Researcher: The target is an extracellular protein from Acidobacteriota.

Target sequence: MTLADIKQLTPKIVVIALVISTSTAMCKAQTLLTQKALSVEAALSVATGALDKCRADGYRISLTVLDASGLVKAQVRGDGTGPHTLEHSRRKAYTALTFKRTSADTAKAWASATTPPPVIEGTVGAAGGVPIRAGNEIIGAIGVSGAPGGEKDEACANAGIAKIADLLK

Starting binder: SKEEDYEYVLDELREAFKEMYEYFYEDYIKDYDDEESKEYFDEIYKGDLKEMEDFFKVYIKNRPGMSKEELLEFGLKFVEENDPF

Modeller: All structures and binding outcomes here are computed predictions, not measurements.

Researcher: What does R63L do, in the loop after the binder's second helix?

Modeller: It scores below the starting design, which remains the reference. Arginine hydrogen-bonds to the target backbone at W110, A111, A113 and T115. Leucine's side chain cannot, which may explain why the variant has no reliable placement.

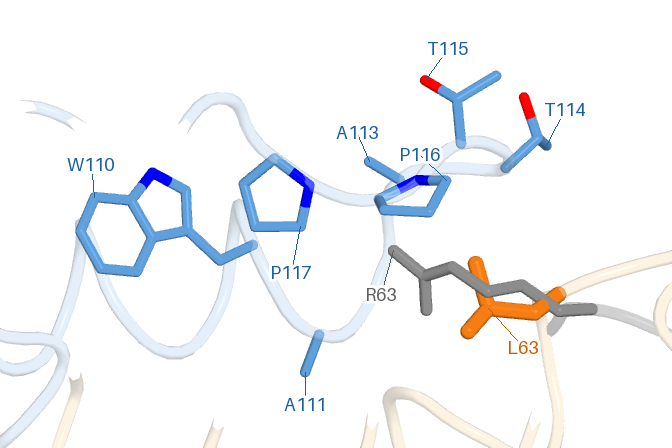
R63L overlaid on the reference pose, with the old side chain gray, the new one orange and target residues, including W110, A111, A113 and T115, blue. Each close-up shows one of several predicted models, with close polar atoms joined by dashes; the text counts only contacts that most of the models share.

Researcher: And Y28W, V58Y and F74I, one in each helix?

Modeller: The predicted effect is negative. Binder Y28 originally rests against target G82 and P83, V58 against target A111, and F74 against target P117. The size changes could spoil these fits, but the new pose is uncertain and no edit is isolated.

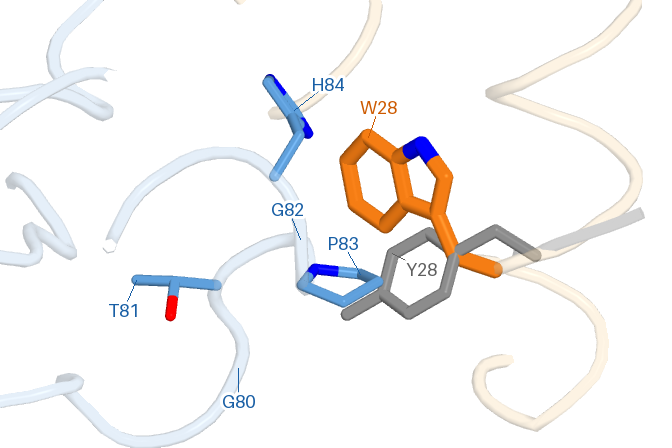
Y28W beside target residues G80 to H84.

Researcher: What about Y40I in helix 2, N82W in helix 3 and F85H at the tail?

Modeller: That variant scores far below the reference. Binder Y40 hydrogen-bonds to the target backbone at R60 and G146, N82 does so at target G125, and F85 lies against target H84. Losing the tyrosine hydroxyl may contribute, though no dependable pose shows it.

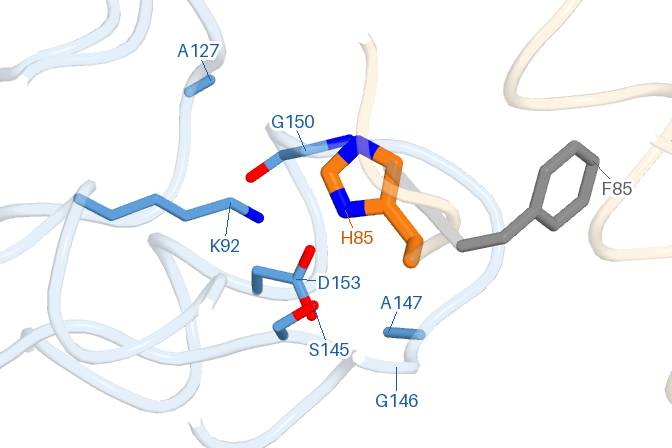
F85H overlaid on the reference pose, near target K92, S145 and G146.

Researcher: How does I44F fare, in helix 2?

Modeller: It is predicted to impair binding. Isoleucine only grazes target G146 and P148. A rigid ring may crowd that loop, but its placement is unresolved.

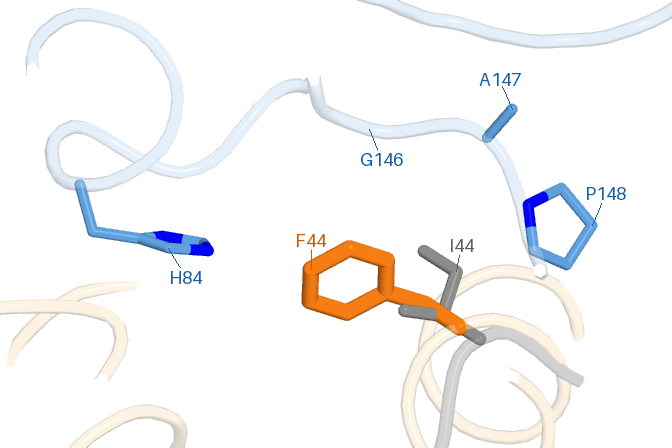
I44F with target H84, G146, A147 and P148.

Researcher: Suppose F41L, in helix 2, accompanies R63H?

Modeller: The pair is predicted to be tolerated, scoring about level, so the reference stays. Leucine gives up a marginal contact with target G80. Of arginine's backbone bonds, histidine keeps the one to target A113, while binder Y28 gains bonds to target R60 and G80. A smaller polar residue may suffice at 63.

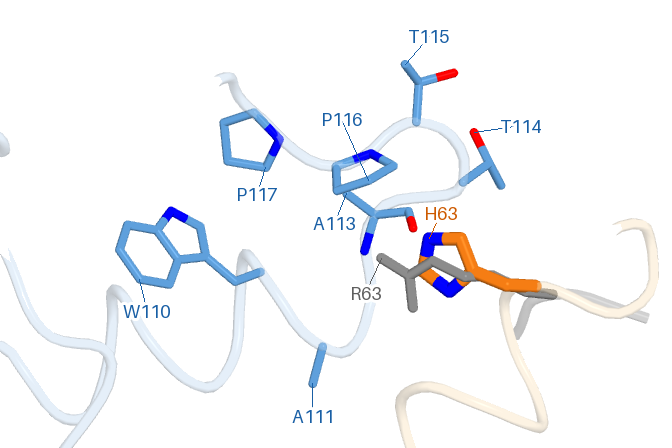
R63H beside target W110, A111, A113 and T115.

Researcher: And R63I alone?

Modeller: It comes out behind in the prediction. No convincing pose emerges, and isoleucine, like leucine, has no side-chain donor to replace arginine's bonds to the target backbone.

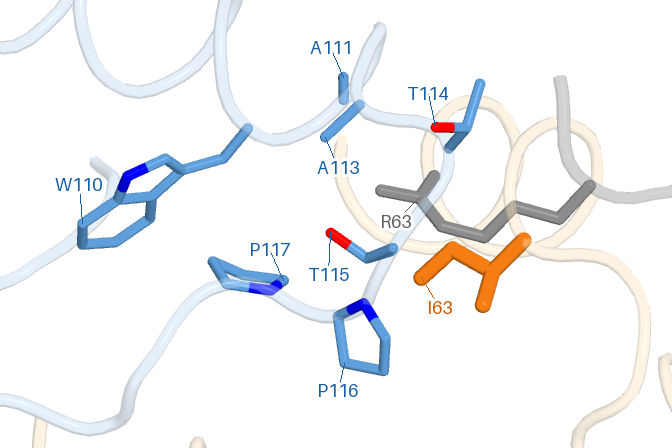
R63I near target W110, A111, A113 and T115.

Researcher: What follows from F24Y in helix 1, K77F in helix 3 and P84N in the tail?

Modeller: This variant scores far above the start and becomes the reference. Position 24 loses its packing against target H84. Binder F77 now offers a hydrophobic face to target V119, where lysine had no lasting contact. Binder N84 replaces a glancing proline, bonding to target K92 and, through its own backbone, S145. Binder Y28 also gains bonds to target R60 and G80. The credit cannot be divided among the edits.

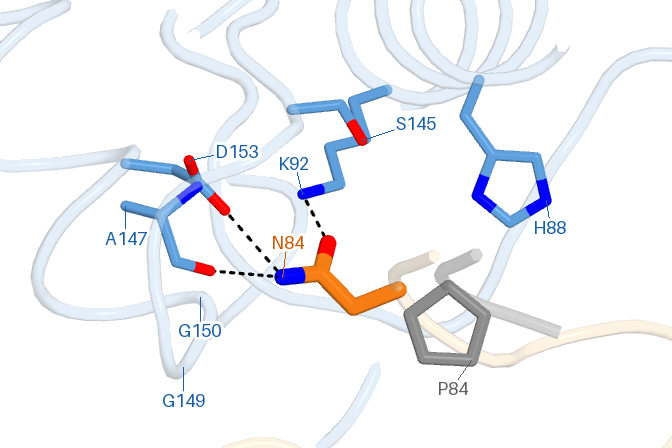
P84N with target H88, K92 and S145.

Researcher: What does R63I do on this background?

Modeller: It is predicted to be strongly damaging. Isoleucine leans on target A111 but forfeits arginine's backbone bonds. Binder E51 also loses its bond to target A127, and F55 its packing against target W110. Hydrophobic contact seems a poor substitute here.

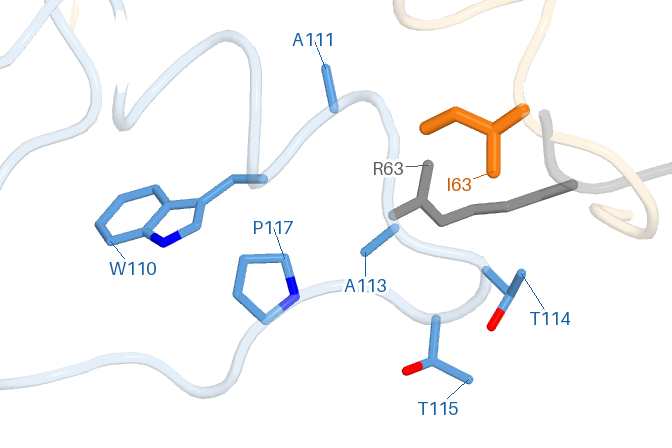
R63I among target W110, A111, A113 and T115.

Researcher: How about Y40W with the tail edits D83S and F85T?

Modeller: They come out far behind in the prediction. Tryptophan still covers target Y59, R60 and P148, but lacks tyrosine's bonds to the R60 and G146 backbone. The binder's tail trades target H84 and H88 for S145 and G146, and binder N84 releases target K92. Either region could be responsible.

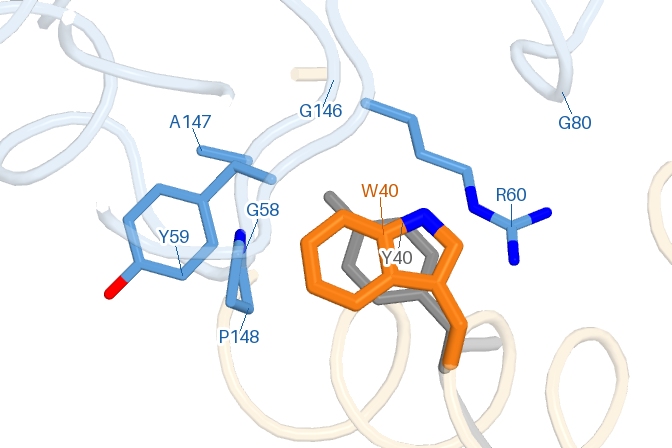
Y40W beside target Y59, R60, G146 and P148.

Researcher: And Y28F, Y32F in the following loop, and D48F in helix 2?

Modeller: The predicted effect is strongly negative. In the reference, binder Y28 bonds to target R60 and G80, Y32 rests against that glycine, and D48 bonds to the target's G149 backbone. Each phenylalanine removes hydrogen-bonding capacity, a plausible cause, although the variant cannot be placed reliably.

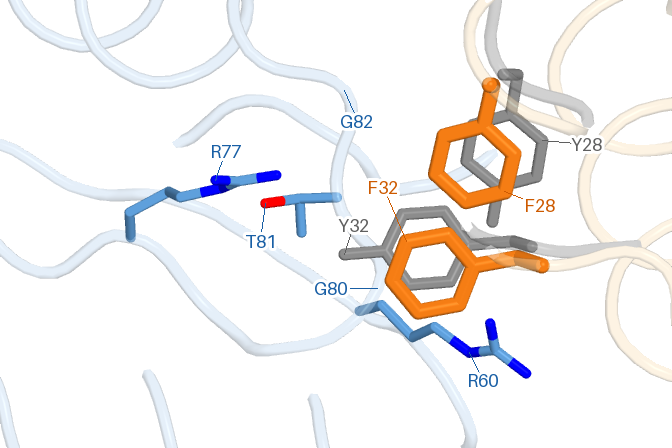
Y28F and Y32F with target R60, G80 and T81.

Researcher: What happens with V58A and N82Y?

Modeller: The variant scores far below the reference. The shorter alanine hardly reaches target A111, while tyrosine loses asparagine's packing against target V124 and its bond to the G125 backbone. Binder Y59 and F74 also come off target P117, suggesting a wider loss of fit.

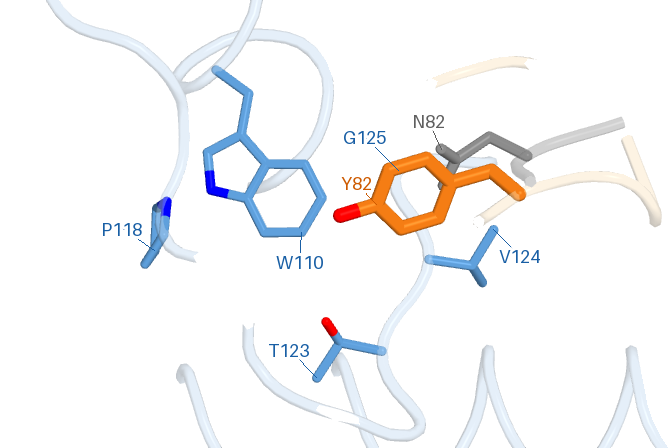
N82Y near target T123, V124 and G125.

Researcher: And E43F, in helix 2, with R63L?

Modeller: Together they are predicted to impair binding severely. Binder E43 lies along target P148 in the reference, and the variant has no trustworthy pose. Losing arginine's bonds fits the earlier leucine result, but phenylalanine's share is unknown.

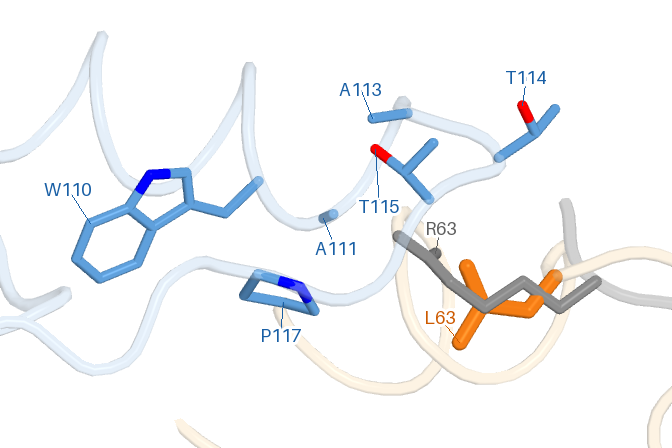
R63L superimposed on the reference pose, beside target W110, A111, A113 and T115.

Researcher: What about E81D in helix 3 and D83R just beyond it?

Modeller: They come out behind in the prediction. Aspartate turns a faint contact with target R91 into a salt bridge, while arginine lies against target H84 and the backbone bond to target H88 disappears. Bonds to target R60, S145 and G149 are lost elsewhere, perhaps outweighing the new charge pair.

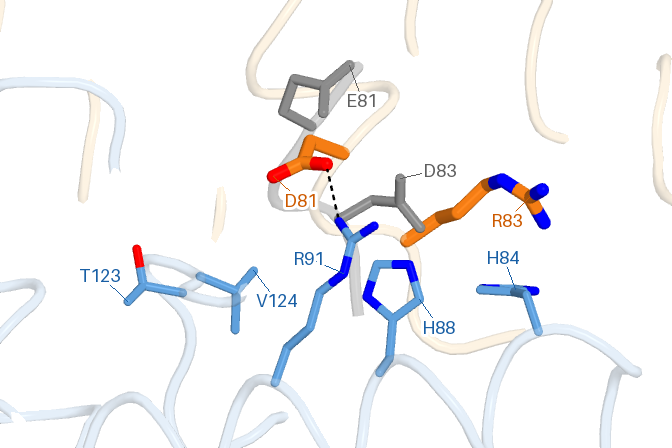
E81D and D83R with target H84, H88 and R91.

Researcher: How does R63N fare?

Modeller: It is predicted to improve binding and becomes the reference. Asparagine keeps the bond to the target's A113 backbone and nestles against T114. Binder E51 gains packing with target A126, and F78 with target V119, though binder D48 and N82 lose contacts. A compact polar group may hold this loop while letting the helices settle differently.

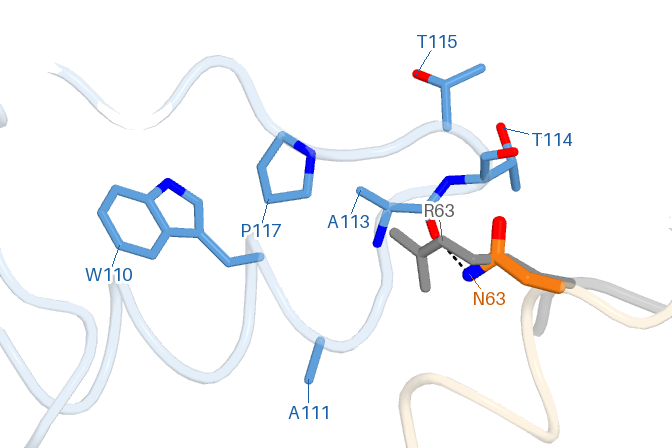
R63N beside target A113, T114 and T115.

Researcher: And E81Q?

Modeller: It scores far below the reference. Glutamate has no persistent contact, and glutamine merely brushes target R91, T123 and V124. Binder F78 leaves target W110 and V119, while binder N82 swaps a bond to target R91 for one to G125. Removing negative charge near that arginine might matter, but the local contacts do not explain so large a drop.

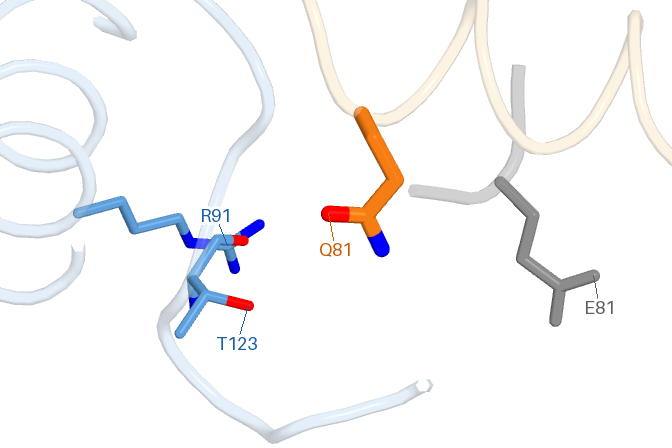
E81Q near target R91 and T123, with the old binder overlaid on the new pose.

Researcher: What about M20L, in helix 1, with I44E?

Modeller: The predicted effect is positive, and both edits enter the reference. Position 20 has no stable target contact before or after. Glutamate exchanges isoleucine's packing against target A147 and P148 for G146, and hydrogen-bonds to target H84. Binder Y21 also engages that histidine and Y24 meets target P83, although binder E36 loses its salt bridge to target R60. Polar partners for the histidine plausibly help, but M20L may contribute.

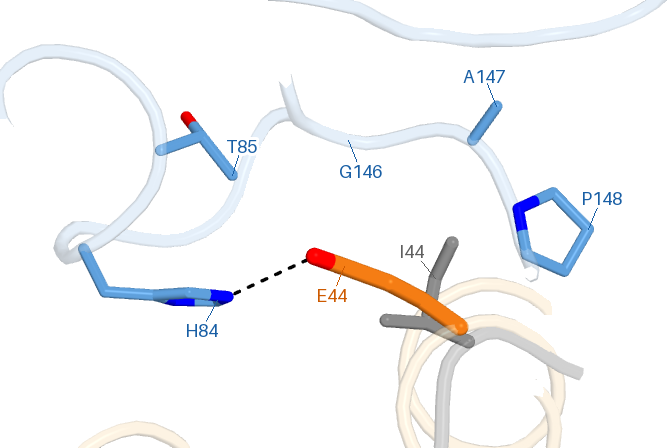
I44E with target H84, G146, A147 and P148.

Researcher: And D27E in helix 1, Y59F in helix 2 and N84G?

Modeller: That combination is predicted to be damaging. Glutamate loosens the contact with target P83, while phenylalanine keeps target A111 and P117 and adds P116. Glycine loses asparagine's hold on target V124 and G125 and the backbone bond to H88. Binder Y21 also leaves target H84. These losses may outweigh the polar contacts gained elsewhere.

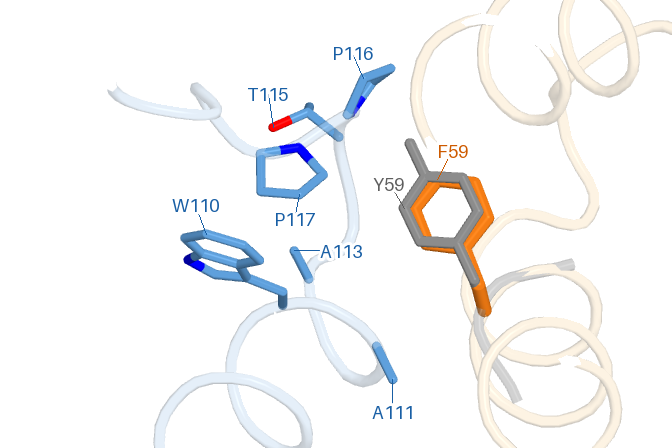
Y59F beside target A111, P116 and P117.

Researcher: Which design comes out best overall?

Modeller: The one carrying M20L, F24Y, I44E, R63N, K77F and P84N. It scores far above the start, with a confidently predicted interface.

Final binder: SKEEDYEYVLDELREAFKELYEYYYEDYIKDYDDEESKEYFDEEYKGDLKEMEDFFKVYIKNNPGMSKEELLEFGLFFVEENDNF

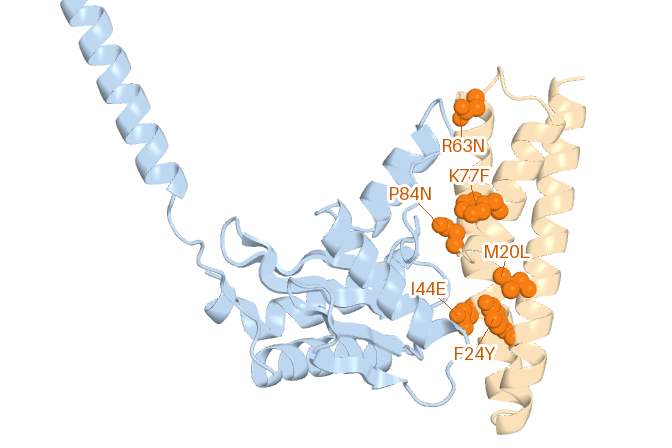
The final complex, with the target pale blue, the binder pale orange and side chains that differ from the start as orange spheres.

Researcher: What does this target want from a binder?

Modeller: The predictions favor polar groups that reach its exposed backbone: binder Y28 and Y32 at target G80, Y40 at target R60 and G146, E51 at target A127 and G150, and N82 and N84 at target T123 and G125. The clearest case is binder position 63, where asparagine leads, arginine serves and histidine appears tolerated. Binder Y21 and E44 give target H84 hydrogen-bonding partners.

Alongside these, the predictions favor hydrophobic packing, with binder F55, V58, Y59, F74, F77 and F78 covering the target patch around W110, A111, P117 and V119. They argue against leucine or isoleucine at binder position 63, phenylalanine at 44 and glutamine at 81. Replacing the hydrogen-bonding tyrosines or putting a bulky ring at 82 also looks unfavorable, though that evidence comes only from combined edits.